The target was a VOC domain-containing protein from Actinomycetes.

Target sequence: MRRLHHHTFTFPTGQEQRVRDFYGGLLGFDEIPKPPTMRPVGVWFRSNAVELHFIPDDNFVPNRLGHPAIIVEDLDALTAHLTSHQIRVEPDARLPGYRRFHTYDHCGNQIEFLQESEEAL

Starting minibinder sequence: QTRSELLRTIESHRSSIAFLRRMLELAQRRRRRSGGEEGEEDDGEIRRLRAKIAKYEAMLAEALAQQ

Predicted structure:
Amino acid sequence: MRRLHHHTFTFPTGQEQRVRDFYGGLLGFDEIPKPPTMRPVGVWFRSNAVELHFIPDDNFVPNRLGHPAIIVEDLDALTAHLTSHQIRVEPDARLPGYRRFHTYDHCGNQIEFLQESEEAL
Amino acid sequence: QTRSELLRTIESHRSSIAFLRRMLELAQRRRRRSGGEEGEEDDGEIRRLRAKIAKYEAMLAEALAQQ
Repeated sequence: MRRLHHHTFTFPTGQEQRVRDFYGGLLGFDEIPKPPTMRPVGVWFRSNAVELHFIPDDNFVPNRLGHPAIIVEDLDALTAHLTSHQIRVEPDARLPGYRRFHTYDHCGNQIEFLQESEEAL
Repeated sequence: QTRSELLRTIESHRSSIAFLRRMLELAQRRRRRSGGEEGEEDDGEIRRLRAKIAKYEAMLAEALAQQ
């Protein structure tokens, strides 16, 4: 195995704009076109090497535990930005060598953001 | 729109601009260290970040004009 190509989330059918507001608007991901050979549903995003796919699901239930973890260059800047929008962040120190927090998108999908600790450098 | 909603909109746009400006600064630092194909990818990111910042700056100016 070499690297992750993408992560796929589901979301409630009809909530595409909530997905766009969180990932495109708030997090600053670029929305990318789906290939014309794919079904014309859902939304795709990219930020550098991180690619996220969103598939609408009429029976959406948030995964209680399953989530992707995304390395960021400035965790403090992201924390300040999210908290200024009243988005709760759940920090912890349980992963050695990293600072991190978990959060939830507007649909209830869990996401982890992390940055290497300066002491580990 | 209420005054409270307008003030929240102004704060939201300022936060988005500050966040995107930090991301732009980091992208520019990477670009100075990159070359070849990596440099072209970094140039693309910089252009997209600048476009996003300009969009939020226009939205902020519109919101401030309604104050």

All structures and binding effects were computed, and none was tested by experiment.

The first mutant was S16R+F19Y+L20F, in the binder's first helix. Ser16 had grazed target His81 and His85, Phe19 had rested against target Leu27, Ala77, Leu78 and His81, and Leu20 had made no lasting contact. The mutant ranked better and became the best design so far. Arg16 lay against target His81, Tyr19 kept all its partners except Leu27, and Phe20 reached target Gly28. Binder Ser15 lost its backbone hydrogen bond to His81, and binder Lys52 traded its hydrogen bond to Gly28 for packing. The larger side chains at 16 and 20 probably covered more target surface, although no swap was tested alone.

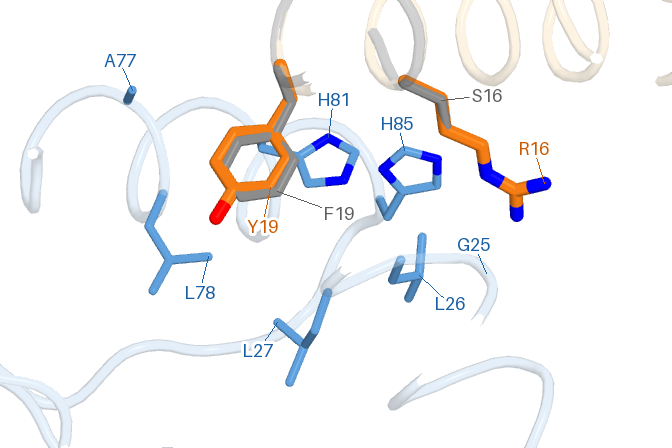
F19Y and S16R near target Leu78, His81 and His85, with old side chains gray, new ones orange and target residues blue. In every panel, a dashed line is a polar contact in that particular model; only those that persist from model to model count as bonds in the text.

S12K+Y19K+E45Y replaced the new Tyr19 along with Ser12 and Glu45, which had hydrogen-bonded to target His85 and Asn48, respectively. It ranked far worse, and no reliable binding pose emerged. A charged lysine may have suited the nonpolar target residues Ala77 and Leu78 poorly, but the other swaps could also have contributed.

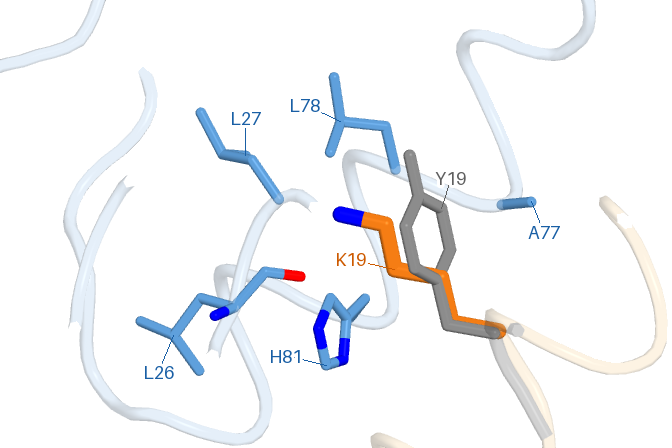
Y19K, laid onto the earlier design's pose, near target Ala77, Leu78 and His81.

Y19F+R29E+I53V removed the hydroxyl from the ring facing target Ala77, Leu78 and His81, and changed Arg29 and Ile53, neither of which had a steady partner. The ranking was essentially unchanged, so the swaps were not kept. Phe19 regained target Leu27, while Glu29 and Val53 stayed off the interface. The ring appeared to matter more than its hydroxyl.

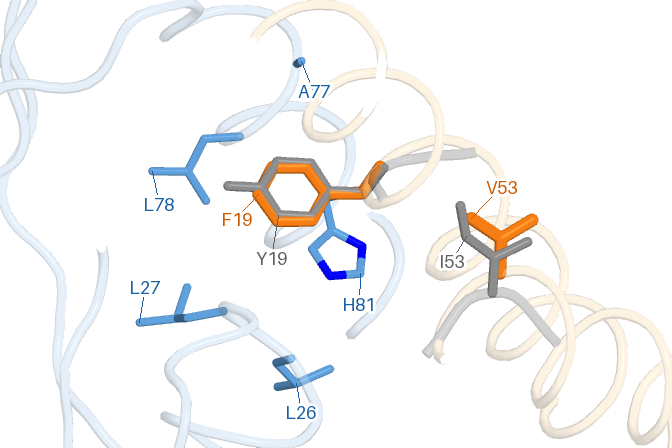
Y19F and I53V, shown with target Leu27, Leu78 and His81.

In S4A+E11I+Y19F, the same ring swap accompanied changes to Ser4 and Glu11, first-helix residues without persistent target contacts. This mutant came out about level with the best design so far and was set aside. Phe19 again reached target Leu27, and Ala4 and Ile11 found no partner, supporting the view that either ring served at position 19.

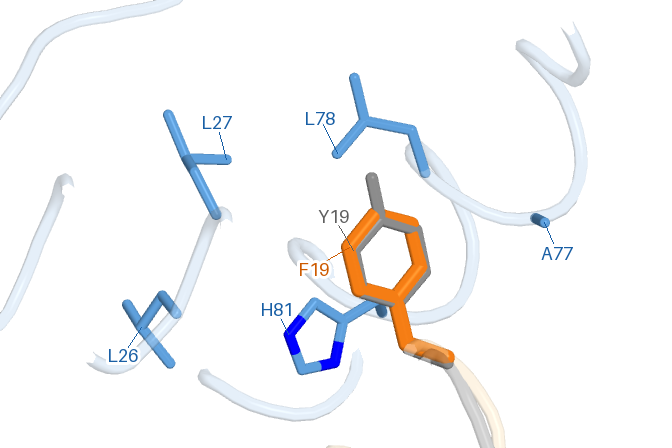
Y19F beside target Leu27, Ala77, Leu78 and His81.

R16K+F20Y+R22Y altered Arg16, which had leaned on target His81, Phe20, which had covered target Gly28, and Arg22, which had formed a salt bridge with target Asp74. The swaps were predicted to destabilize the complex greatly, and the binder could not be placed with confidence. Tyrosine cannot supply the positive charge that paired with Asp74, which was one plausible cause.

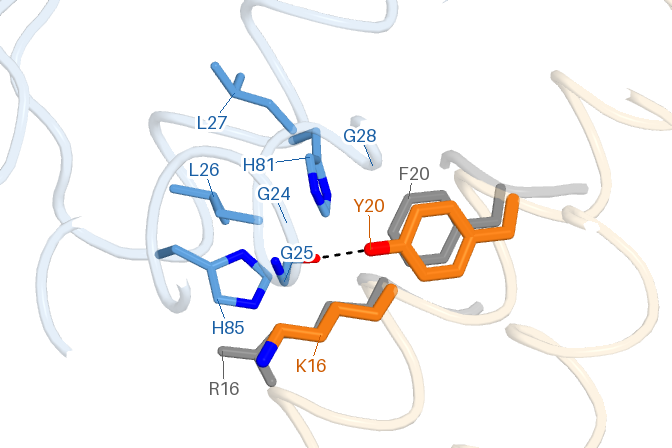
F20Y and R16K with target Gly28, His81 and His85.

S12D+S15A+Y19W enlarged the ring that lay against target Ala77, Leu78 and His81. It also replaced Ser12, hydrogen-bonded to target His85, and Ser15, hydrogen-bonded to target His81 and Ser84. The predicted effect was strongly negative. Asp12 still bonded to His85, and Trp19 kept the ring's packing while adding a hydrogen bond to the backbone of target Leu27. However, Ala15 only brushed the target, and binder Arg16 came away from His81. Losing the serine hydroxyl and accommodating a bulkier ring may have outweighed the added bond.

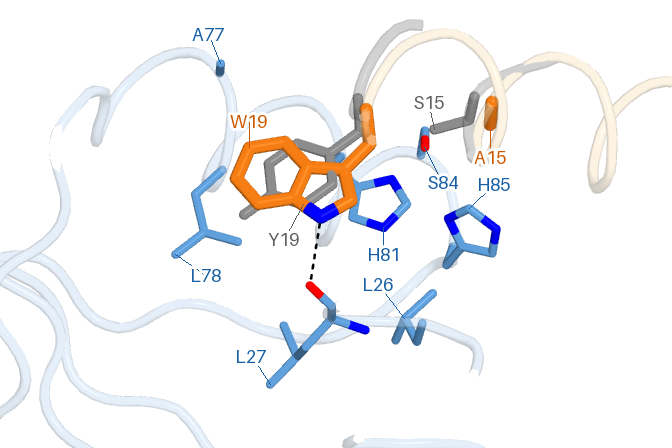
Y19W and S15A near target Leu27, His81 and Ser84.

R16P+E45R+R48Q involved both helices: Arg16 had contacted target His81, Glu45 had bonded to target Asn48, and Arg48 had formed a salt bridge with target Asp30. The mutant came out far behind in the prediction, without a dependable pose. Proline could have distorted the first helix, while the other swaps reversed or removed charges that had served polar contacts.

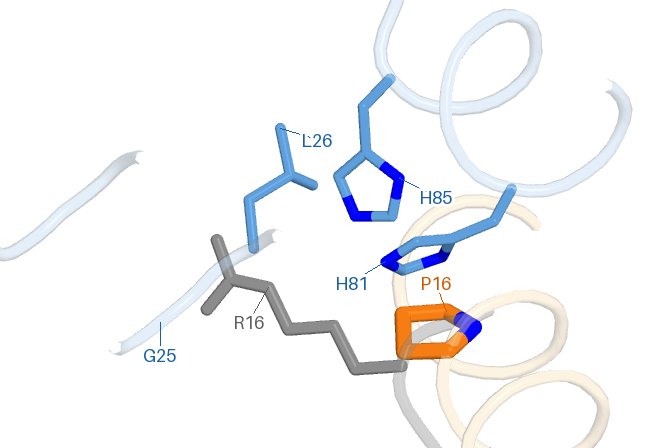
R16P beside target His81 and His85.

R16M+L26V+R48M put methionine in place of the arginines facing target His81 and Asp30, and shortened Leu26, which had rested on target Glu73. It also ranked far worse, and its position on the target was unresolved. Methionine offers a long, flexible chain but no charge, so loss of the Asp30 salt bridge was a possible contributor.

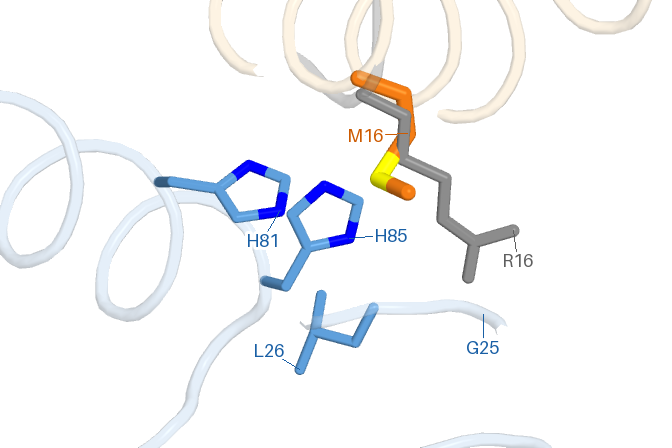
R16M near target Leu26, His81 and His85.

S12I+Y19H+E45M exchanged the hydrogen-bond partners of target His85 and Asn48 for nonpolar residues and shrank the ring beside target Leu78. The predicted effect was large and negative, and the model gave no trustworthy contacts. Neither isoleucine nor methionine was likely to reproduce those bonds, and histidine may have been too small and polar to replace Tyr19.

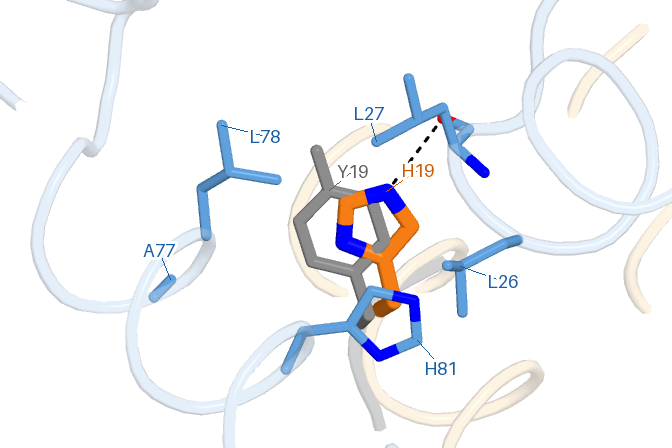
Y19H with target Ala77, Leu78 and His81.

Y19F+F20L+E37P restored the starting residues where Tyr19 had met target Leu78 and its neighbors and Phe20 had met target Gly28. It also replaced Glu37, which had no regular target contact. The mutant ranked worse. Phe19 recovered target Leu27, but Leu20 no longer reached the target, and binder Lys52 switched from packing against Gly28 to hydrogen bonding with the backbone of target Gly28 and Phe29. Because Y19F had been tolerated twice, the likelier causes were the loss of the Phe20 ring, which could lie close over a glycine, or the proline in the second helix.

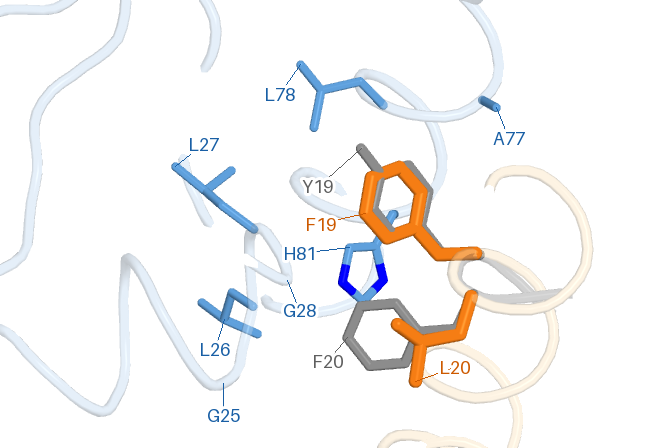
Y19F and F20L near target Leu27, Gly28 and Leu78.

S12R+L26F+R30M changed Ser12, the partner of target His85, together with binder Leu26 and Arg30, which had both pressed against target Glu73, the arginine also forming a salt bridge. It fell far behind in the prediction, and no convincing arrangement of the complex was found. Removing the charge opposite Glu73 or adding bulk at positions 12 and 26 could have been responsible.

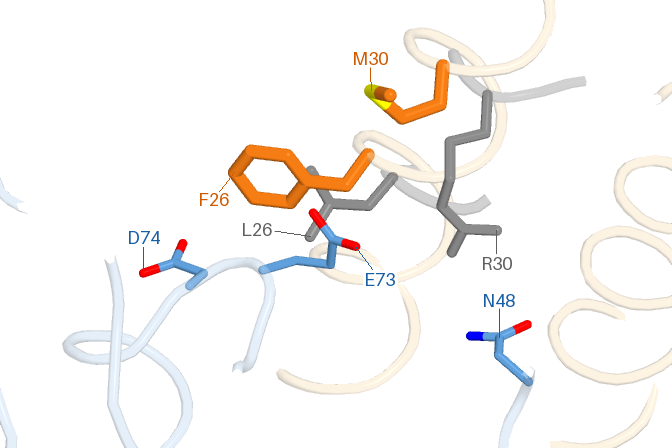
L26F and R30M with target Asn48, Glu73 and Asp74.

S12H+Y19Q+E45L again replaced the residues bonded to target His85 and Asn48 and the ring lying on target Ala77, Leu78 and His81. It was predicted to destabilize the complex severely, leaving the pose uncertain. Glutamine lacks a broad nonpolar face, which may have mattered, but its effect could not be separated from those at positions 12 and 45.

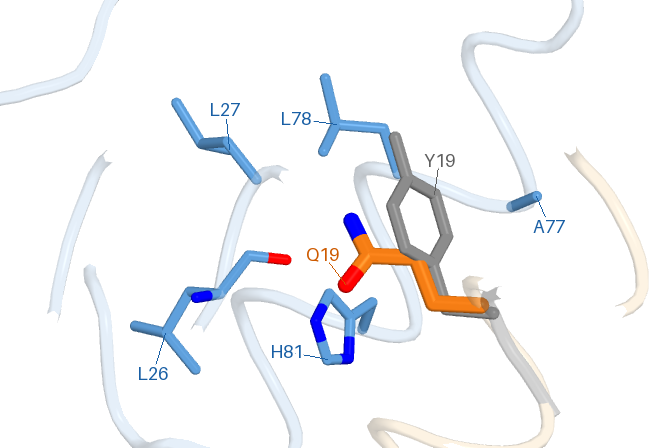
Y19Q, laid onto the earlier design's pose, beside target Ala77, Leu78 and His81.

The next mutant was I10P+R16V+K52R. Ile10 had lacked a steady contact, Arg16 had lain against target His81, and Lys52 had touched target Gly28 and formed a salt bridge with target Asp30. It ranked worse. Val16 kept the contact with His81, and Arg52 retained both of the lysine's interactions while adding hydrogen bonds to the backbone of target Gly24, Gly28 and Phe29. Binder Leu7 also came to rest against target Asp21, Gly25 and Leu26. These gains did not explain the decline, but proline may have disturbed the binder's first helix.

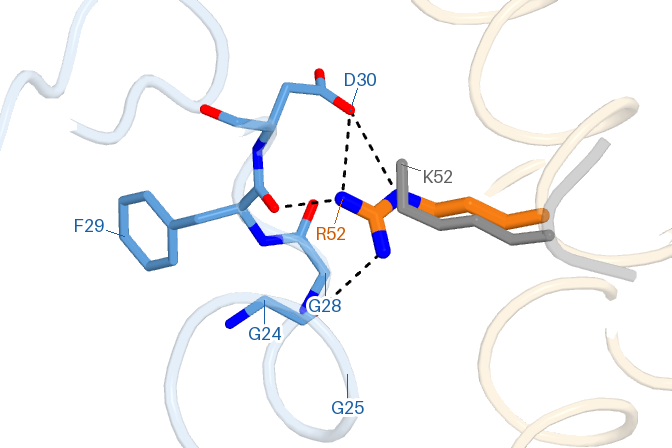
K52R with target Gly24, Gly28, Phe29 and Asp30.

S15H+Y19L+R48K affected Ser15, bonded to target His81 and Ser84, binder Tyr19, also in contact with His81, and binder Arg48, paired with target Asp30. The mutant came out far behind in the prediction and yielded no credible pose. Leucine was still hydrophobic and lysine still positive, so side-chain shape may have mattered, or histidine may have crowded the space that suited Ser15.

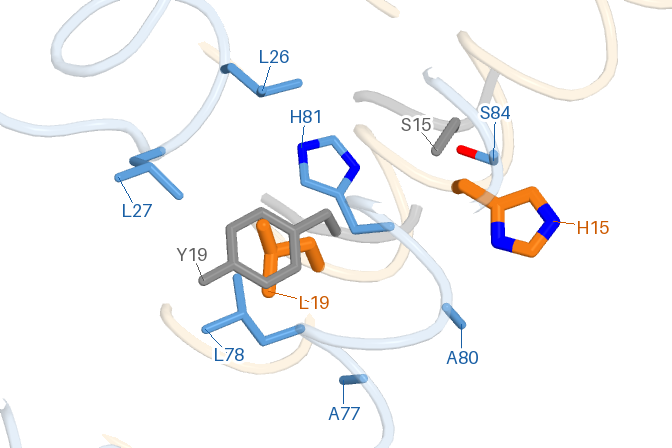
Y19L and S15H near target Leu78, His81 and Ser84.

E11I+D42I+Y56Q changed peripheral positions: Glu11 and Asp42 had no stable contacts, and Tyr56 had only skimmed target Gly25. The mutant came out ahead in the prediction and became the best design so far. Ile11 lightly touched target Ser84, while Ile42 and Gln56 had no steady partners, so the contacts offered no clear explanation.

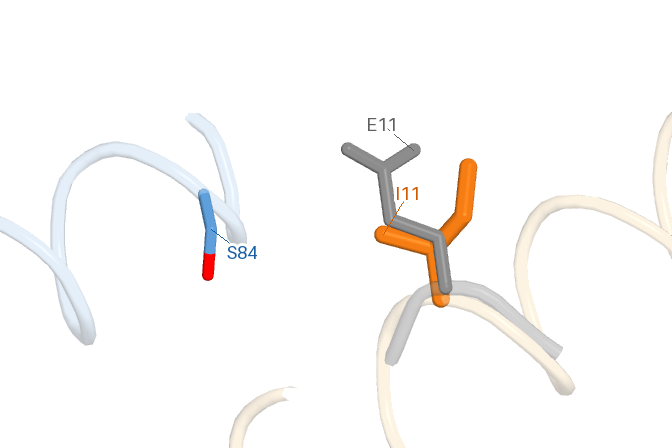
E11I beside target Ser84.

Made from that design, Y19F+F20Y+L26V altered the residues against target Leu78, Gly28 and Glu73, respectively. It ranked far worse. All three positions kept their packing, Phe19 added target Leu27, and Tyr20 bonded to the backbone of target Gly25. Binder Arg30, however, stopped packing against Glu73 and bonded to target Asn48, which lost its bond to binder Glu45. Tyr20 or the shorter Val26 may have shifted this polar network unfavorably.

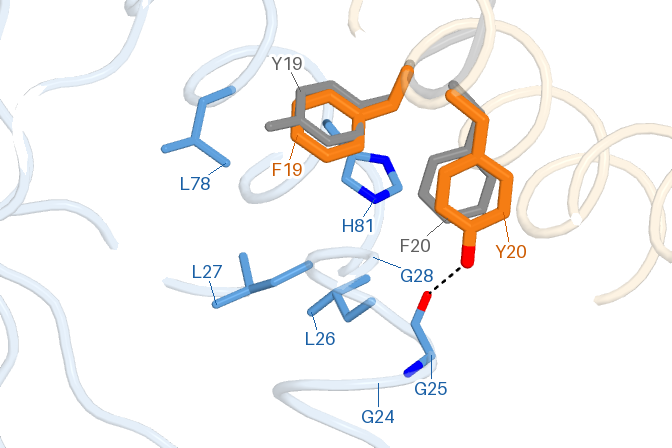
Y19F and F20Y near target Gly25, Leu27 and Gly28.

S15N+F20L+L26K replaced the serine bonded to target His81 and Ser84, the ring over target Gly28 and the leucine against target Glu73. The predicted effect was strongly negative, with no well-defined pose. Asparagine may have fitted poorly in the serine's place, and leucine had already failed to reach the target from position 20.

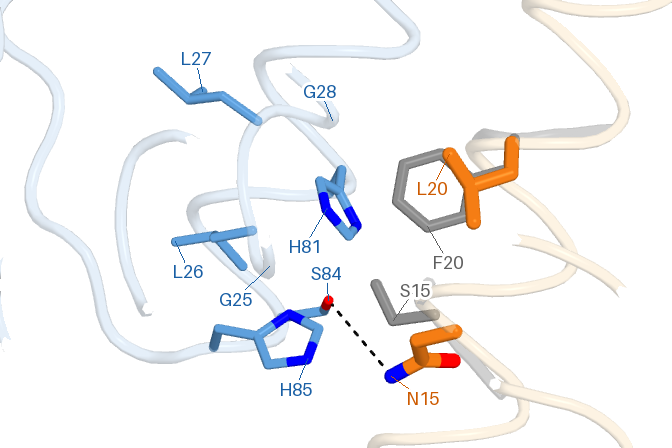
S15N and F20L with target Gly28, His81 and Ser84.

The best design overall carried S16R+F19Y+L20F and E11I+D42I+Y56Q. It ranked far better than the start, and its interface was predicted with confidence.

Final sequence: QTRSELLRTIISHRSRIAYFRRMLELAQRRRRRSGGEEGEEIDGEIRRLRAKIAKQEAMLAEALAQQ

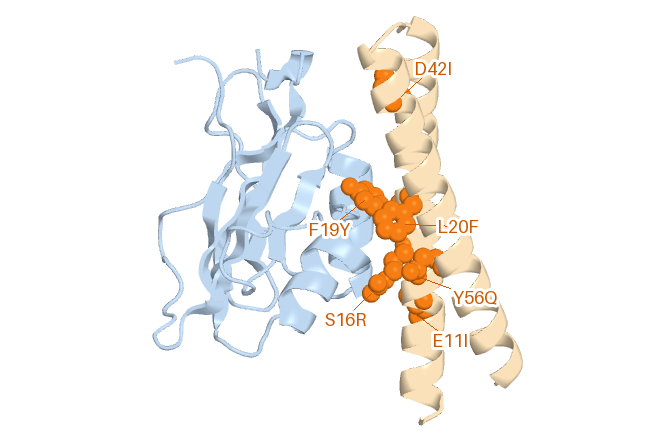
The final complex, with the target pale blue, the binder pale orange and side chains that differ from the start as orange spheres.

The predictions favored a binder with tyrosine or phenylalanine at 19 against target Ala77, Leu78 and His81, phenylalanine at 20 over target Gly28, and arginine at 16 along His81. They also favored small hydrogen-bonding serines at 12 and 15, facing target His81, Ser84 and His85. Positive side chains met the target's acidic residues: binder Arg22 paired with Asp74, Arg30 with Glu73, and Arg48 and Lys52 with Asp30. Binder Leu26 on target Glu73 and binder Glu45 at target Asn48 completed the interface. The predictions disfavored mutants that introduced helical prolines, removed salt bridges, replaced either serine or put the other tested residues at 19 or 20, even when new hydrogen bonds appeared. Because the swaps always came in groups, each of these single-position preferences remained an inference.